The binder covers a β-sheet surface of ketosteroid isomerase, where aromatic and aliphatic side chains lie alongside acidic ones. It is a nanobody (VHH) of 121 residues, and numbering runs sequentially along each chain, with no antibody scheme applied. All structures and binding outcomes here are computed predictions, and experiments might show otherwise.

Target sequence: MAAVREAFQRWEAGGSFYDILSDDAVWTITGTSPIAGTYTGRQQFLDEVIDPLSDRLSVFVKPTVRGLWVDGDTVFAEWDGHGVAKDGHPYDMTYSWILHMKDGRVTRAVAFLDDNVVTDLWERVPAGR

Starting binder: QVQLVETGGGSVQAGDSLTLSCAASERIEGIVLMGWYRQVPGKEREPVAALFLRRDGANYADSVEGRFTISRDNAKNTMYLRMSSLKPEDTAVYYCAAIYRDERGRYYRYWGQGTQVTVSS

Computed backbone of the complex, before any changes:
């Protein structure tokens, strides 16, 4: 719990949440959006999810935590992300994350998001600018 | 596939109690978490309470801690939110949700249709 809360606080202050991931962390993004799938390792997740998202935004996602709850080593995070796409339209997303913790780091994560928001962003702001 | 149906909403006075029910259309094996969310028009949906079904761990938003109790009855495939000491700021549409993990390890989320709770001064 404390580690996840601190990671969100660092993100709100301009840092990165994803430093809390273990090197071999596994992320599953549910649904049917262009970023849906399973990513093995922090670096693959950054390269294939975070960087492509960041490349489409002029203002990167700022989190607002709505709920942060725990059961053993499992953390449930409900949070909103707000940014601005390079075409000037807002990027507004509601996220639900299930985070599995070990030794203060995230080793597995599952993300629920609005597929239409991601799909719309990918269609409006293609890769490579 | 799975349907969640909320009941028990209504109009009450501040200080009253109300119990919401969320019934699943079929027995749900593999449920990881069930929860209640609420939404005021023009605002984002916010989490209210969650029950982690592995250990029956209950968690609450700070605004409802001590006033609301989440529980379940597996025989009826039903989750409950017992709301006491209701305040006008508890007025919202309340939604239940369930997160399910299948035998392949895939996660799905189902939402109910919502039930209105109105608390008058």
């Amino acid at each position: 719990m404390a580690a996840v809360r601190e990671a969100f606080q660092r993100w709100e202050a301009g840092g990165s949440f994803y430093d809390i991931l273990s090197d071999d962390a596994v992320w599953t993004i549910t649904g049917t959006s262009p970023i849906a799938g399973t990513y093995t390792g922090r670096q693959q997740f950054l390269d294939e999810v975070i960087d492509p998202l960041s490349d489409r935004l002029s203002v990167f996602v700022k989190p607002t935590v709505r709920g942060l709850w725990v059961d053993g080593d499992t953390v449930f995070a409900e949070w909103d992300g707000h940014g601005v796409a390079k075409d000037g339209h807002p990027y507004d997303m509601t996220y639900s994350w299930i985070l599995h913790m070990k030794d203060g780091r995230v080793t597995r994560a599952v993300a629920f998001l609005d597929d239409n928001v991601v799909t719309d962003l990918w269609e409006r702001v293609p890769a490579g600018r | 596939q799975v349907q969640l149906v909320e009941t028990g909403g209504g109009s009450v006075q501040a200080g009253d109690s109300l119990t919401l029910s969320c019934a699943a259309s079929e027995r749900i094996e593999g449920i990881v978490l069930m929860g209640w969310y609420r939404q005021v028009p023009g605002k984002e949906r916010e989490p209210v309470a969650a029950l982690f079904l592995r250990r029956d761990g209950a968690n609450y938003a700070d605004s409802v801690e001590g006033r609301f109790t989440i529980s379940r009855d597996n025989a009826k495939n039903t989750m409950y939110l017992r709301m006491s000491s209701l305040k006008p700021e508890d007025t919202a549409v309340y939604y239940c949700a369930a997160i399910y993990r299948d035998e392949r390890g895939r996660y799905y989320r189902y939402w109910g249709q919502g039930t209105q709770v109105t608390v008058s001064s």

At the start, the binder's CDR2 lies over target W69, V70 and D71, with binder F52 also reaching target F76. CDR3 covers the hydrophobic patch around target I98 and F112, and framework Y37 hydrogen-bonds to target E78. All substitutions are in the binder, and each variant is built on the running best.

The predicted affinity of G57R/R109K is an improvement over the starting design. In CDR2, R57 forms a salt bridge with target D71 where glycine had no steady contact, while binder R55 stops packing there. In CDR3, K109 keeps the arginine's hydrogen bond to target S96 and contact with F112, and adds a salt bridge to target E78. Either new charge pair could account for the gain, and both substitutions are carried forward.

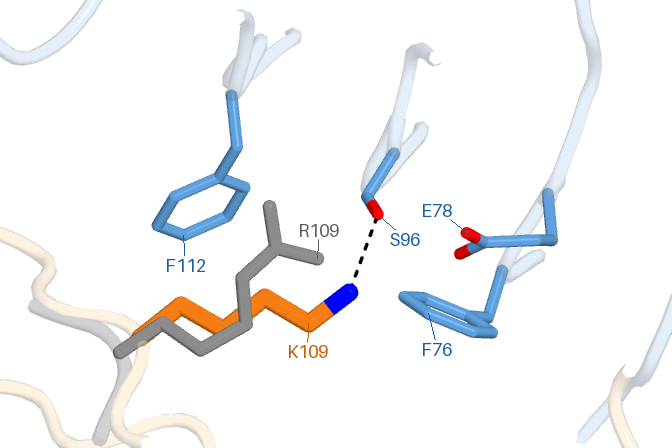
R109K, with the old side chain in gray, the new one in orange and target F76, E78, S96 and F112 in blue. These views use one predicted model apiece and draw its polar contacts as dashes; some don't hold up in repeat predictions, and the text doesn't count them.

After F52M/R57Y/I99V/Y108H, modelled binding moves sharply downward from the running best. The variant cannot be placed reliably, so its contacts are unknown. It gives up the F52 ring, the charge facing target D71 and some of the I99 bulk against target F76, I98 and F112, any of which may matter.

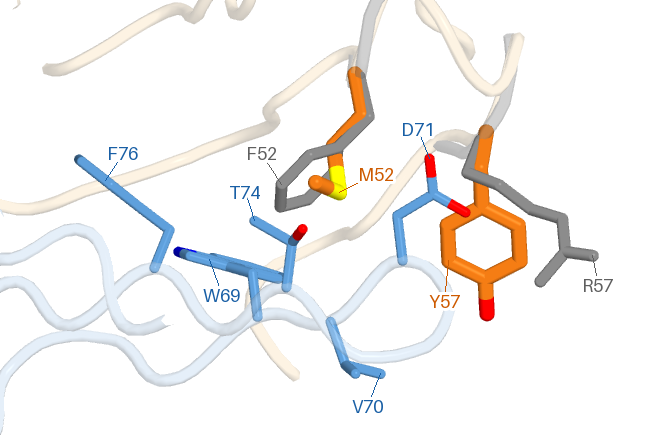
F52M/R57Y laid onto the earlier pose, beside target W69, V70, D71 and F76.

The computed affinity of the L33I variant comes out ahead of the running best. This CDR1 residue still rests on target F76 and now also reaches target I98. Moving the branch point closer to the backbone apparently fits this hydrophobic patch better without adding volume. I33 is retained.

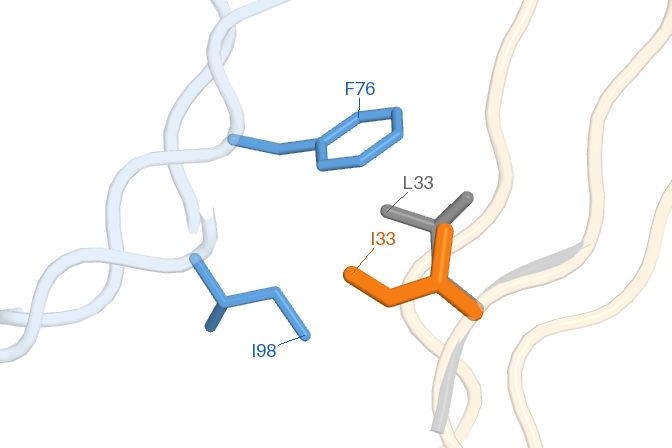
L33I beside target F76 and I98.

For F52W/R54K, the computed outcome is strongly negative for binding. W52 keeps target V70, D71 and F76 but trades W69 for T74, while position 54 has no steady contact before or after. Binder R55 gains packing against target D71, but I33 loses target I98, and binder N59 loses its hydrogen bond to the target V70 backbone. The larger ring may shift its neighbours in this background, although its effect is not isolated.

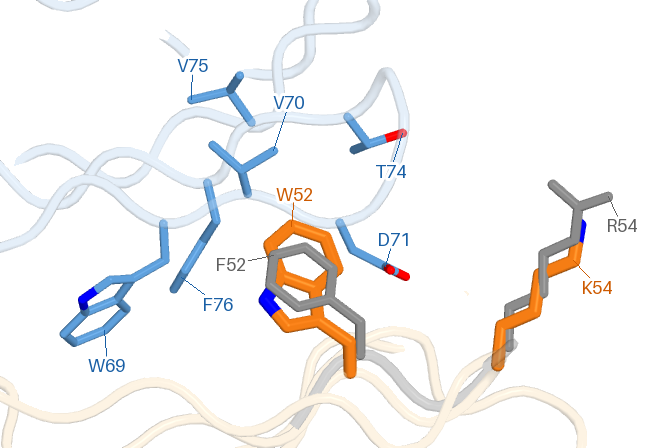
F52W/R54K with target W69, V70, D71, T74 and F76.

A50N/F52V/Y107F/Y108G is predicted to be strongly affinity-reducing, and no dependable complex emerges. In CDR2, a polar amide replaces the methyl group against target W69, and valine offers much less surface than F52. In CDR3, position 107 loses its hydroxyl and glycine at 108 may loosen the loop. These effects cannot be separated.

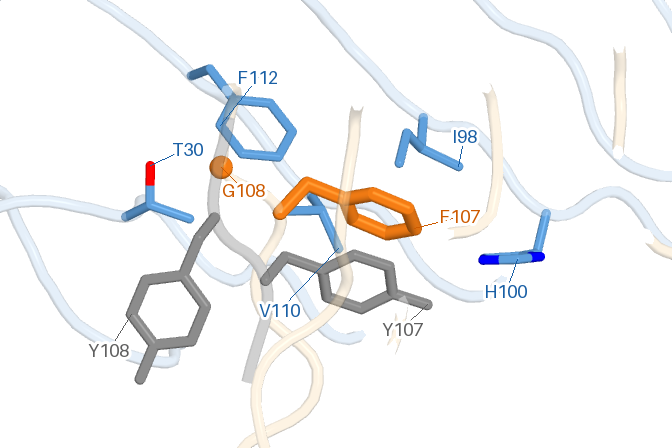
Y107F/Y108G superimposed on the earlier pose, near target I98, V110 and F112.

With F52I/R57T/I99V/Y107D, the binder is expected to fall far short of the running best. Its binding geometry is uncertain. Y107 previously lay against target I98, V110 and F112, a nonpolar patch likely to suit aspartate poorly, and the other substitutions all shrink contacting side chains.

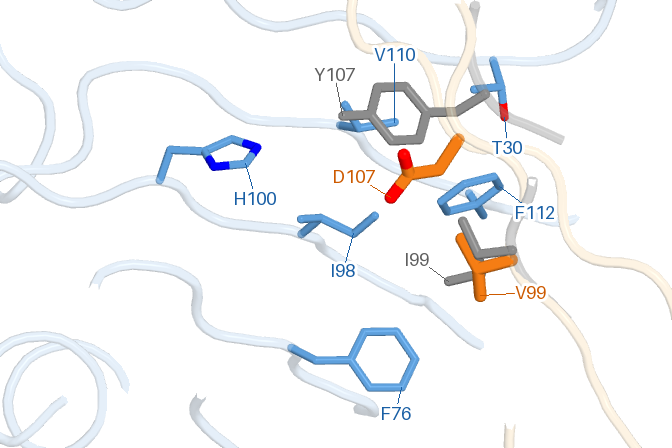
Y107D/I99V laid onto the earlier pose, with target F76, I98, V110 and F112.

The predicted affinity of A50L/F52E/R57Y/K109N shows a steep decline from the running best. With no trustworthy structure, charge offers only a tentative explanation: E52 would bring a carboxylate near target D71, while the positive charges facing target D71 and E78 from positions 57 and 109 disappear.

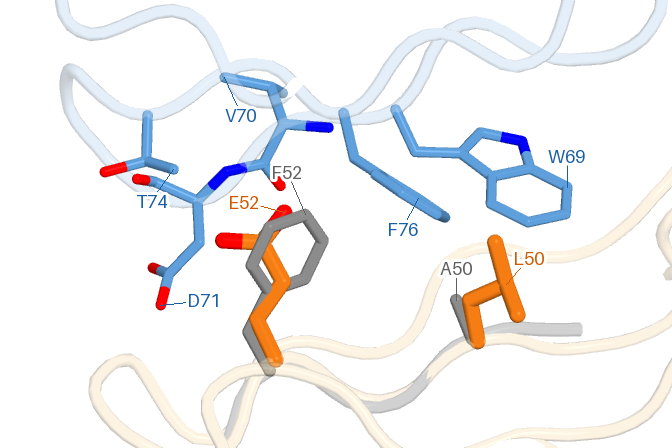
F52E/A50L overlaid on the earlier pose, near target W69, D71 and F76.

After F52L/I99M, binding in the model moves far downward, and the binder's placement is unresolved. Both original residues touch target F76, and both replacements remain hydrophobic. This suggests that shape matters at one or both positions, beyond nonpolar character alone.

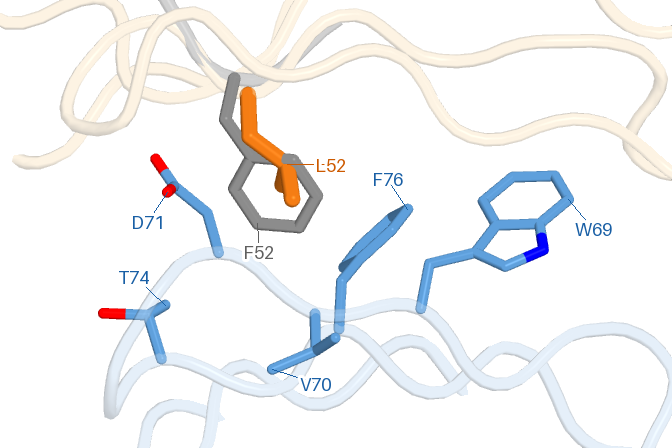
F52L laid onto the earlier pose, beside target W69, V70, D71 and F76.

The computed affinity of I33L/I99P/K109V comes out far behind the running best, without a reliable set of contacts. The variant reverses the earlier change at 33 and removes the amine that bonds to target E78 and S96. Proline at 99 may also distort the backbone at the base of CDR3.

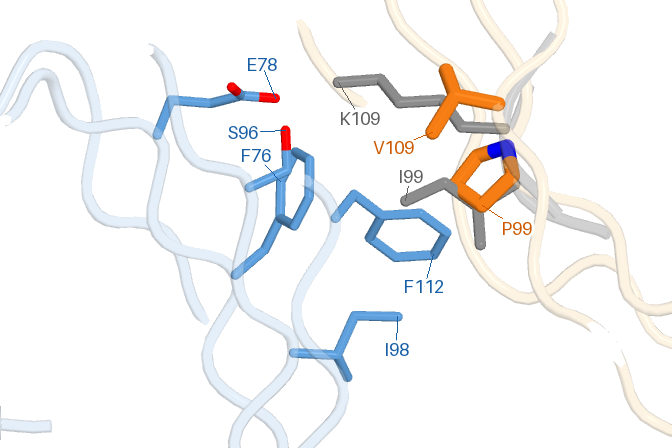
K109V/I99P superimposed on the earlier pose, with target F76, E78, S96, I98 and F112.

For A50M/F52W/R57L/I99L, the modelled outcome is heavily negative for binding. No clear docking arrangement is found. Enlarging both 50 and 52 could crowd the surface around target W69, and leucine at 57 cannot complement the charge of target D71.

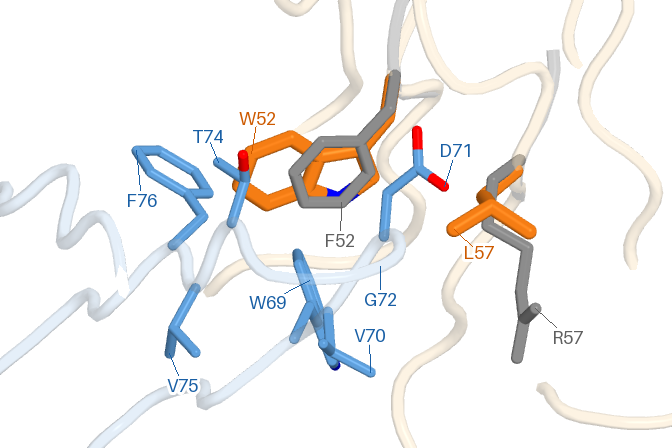
F52W/R57L overlaid on the earlier pose, near target W69, V70, D71, T74 and F76.

F52W/R57Y is predicted to reduce affinity greatly, and its pose is again uncertain. Both positions contact target D71 in the running best, so bulky aromatics at both may compete for space. The lost arginine charge could also contribute.

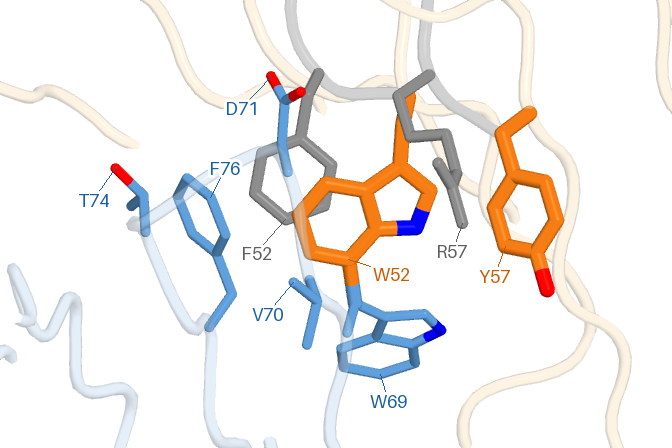
F52W/R57Y with target W69, V70, D71, T74 and F76.

With F52L/R55I/R57K/N59M, the binder underperforms the running best by a wide margin in the prediction. New contacts cannot be assigned. Besides losing the ring at 52, the variant removes R55, which at this stage forms a salt bridge with target D71, and the N59 amide that bonds to the target V70 backbone.

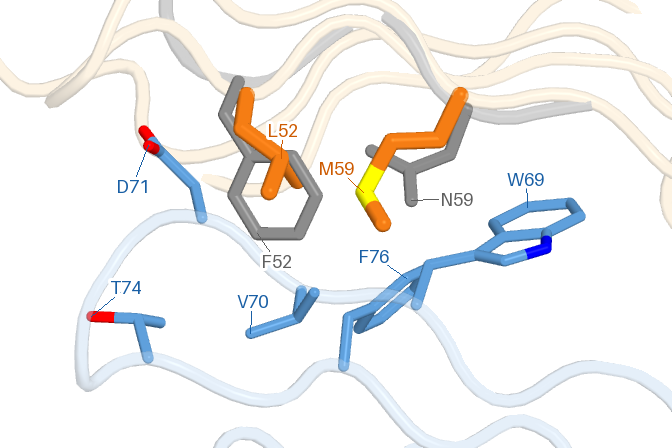
N59M/F52L laid onto the earlier pose, beside target W69, V70, D71 and F76.

The predicted affinity of I28L/R55S/Y107W improves on the running best. W107 meets target I98, V110 and F112 as the tyrosine did, and its broader ring plausibly covers them more fully. S55 replaces the salt bridge to target D71 with a hydrogen bond, CDR1 position 28 still has no steady contact, and binder F52 loses touch with target W69. No single substitution can be credited, and all three are carried forward.

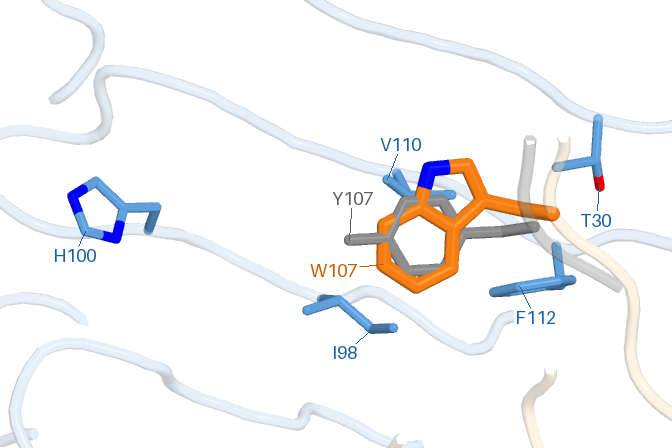
Y107W with target T30, I98, H100, V110 and F112.

After A50Y, modelled binding moves downward from the running best. The tyrosine keeps the alanine's contacts with target W69 and F76 and adds E78, and binder F52 regains target W69. However, binder N59 loses its hydrogen bond to target V70. The ring may be too large for this site despite the added contacts.

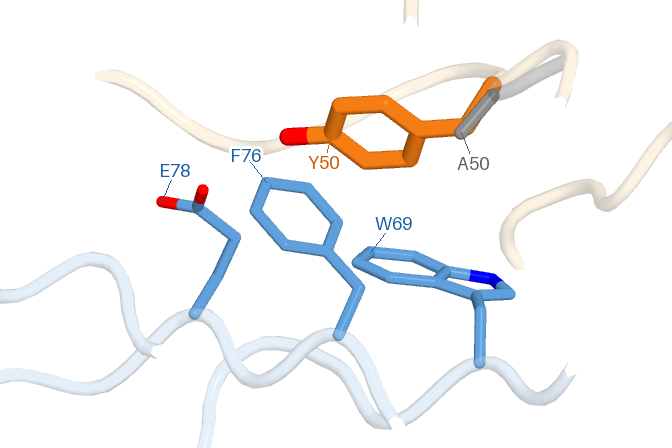
A50Y beside target W69, F76 and E78.

The computed affinity of S55K/R57V comes out behind the running best. K55 only grazes target D71, where serine made a hydrogen bond, and V57 still touches D71 but carries no charge. Weaker polar pairing with this aspartate probably outweighs the restored contact between binder F52 and target W69.

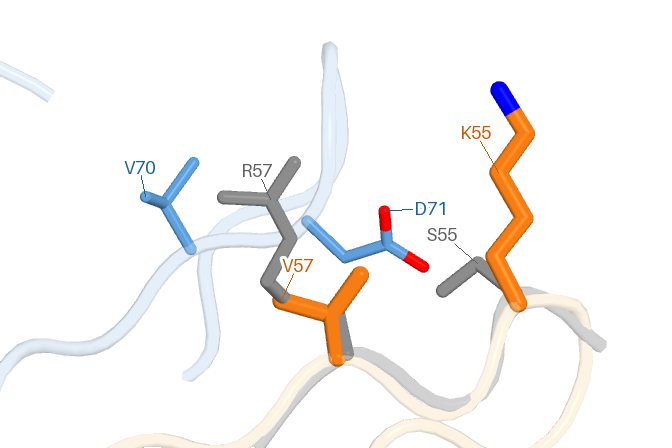
R57V/S55K with target V70 and D71.

For M34I/F52W/A58R/Y100V, the computed outcome is positive for binding, and all four substitutions are kept. W52 contacts target V70, D71, T74 and F76, as F52 does in this background, while binder N59 loses its hydrogen bond to target V70. Binder positions 34, 58 and 100 have no steady target contact before or after. The contacts do not explain the gain, and the earlier W52 variants suggest that tolerance of tryptophan depends on the surrounding sequence.

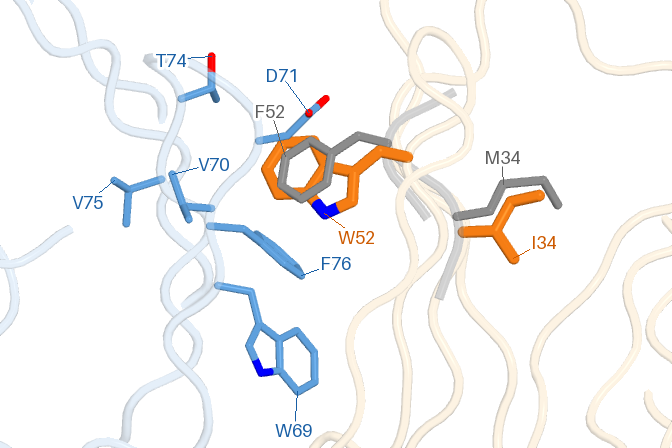
F52W/M34I with target W69, V70, D71, T74 and F76.

I33W/A50I/Y108L/K109R is predicted to be strongly affinity-reducing. R109 keeps target S96 and F112 but lacks the lysine's salt bridge to E78. W33 stays on target F76 and I50 extends from target W69 to F76, while binder I99 loses that contact, which suggests crowding. L108, like the tyrosine, only brushes target F112.

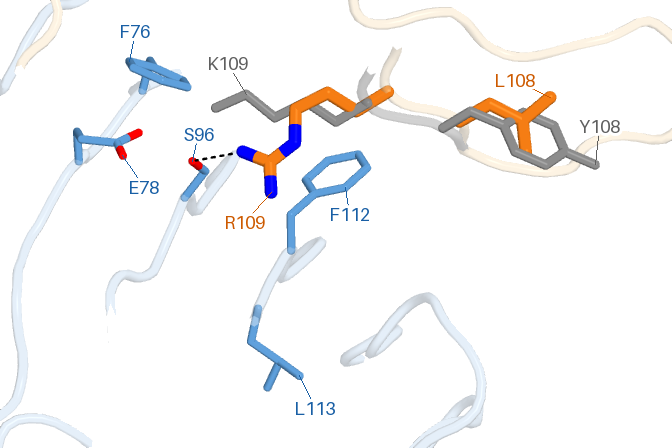
K109R/Y108L with target F76, E78, S96, F112 and L113.

The best design overall carries I28L/L33I/M34I/F52W/R55S/G57R/A58R/Y100V/Y107W/R109K. It is predicted to bind far better than the start, and its interface is modelled with confidence.

Final binder: QVQLVETGGGSVQAGDSLTLSCAASERLEGIVIIGWYRQVPGKEREPVAALWLRSDRRNYADSVEGRFTISRDNAKNTMYLRMSSLKPEDTAVYYCAAIVRDERGRWYKYWGQGTQVTVSS

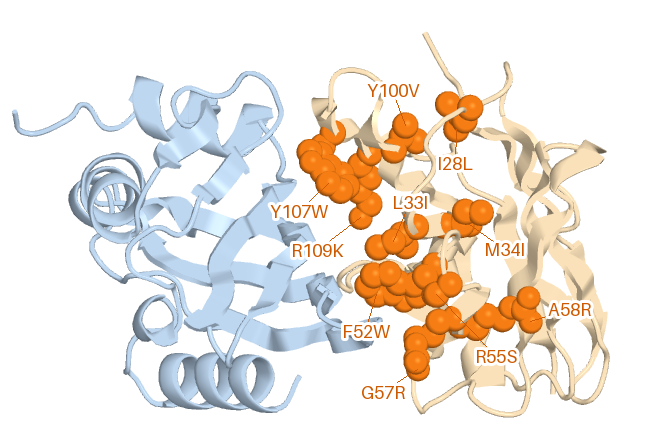
The final complex, with the target in pale blue, the binder in pale orange and side chains that differ from the start as orange spheres.

Against this target, the predictions favor close hydrophobic packing with polar partners for the acidic residues. Binder I33 and I99 cover target F76, W107 covers target I98, V110 and F112, and an aromatic residue at 52 lies across target V70 and F76. Target E78 pairs with binder K109 and Y37, and target D71 with binder R57 and S55. Binder P47, N59 and a small A50 rest against target W69.

The predictions disfavor enlarging binder position 50. They also disfavor variants that lose the ring at 52, replace I99, put an acid at 52 or 107, or remove the positive charge at 57 or 109, although those changes occur only in combination with others. Tryptophan at 52 fares well in just one of the backgrounds examined, so it is best judged together with its neighbours.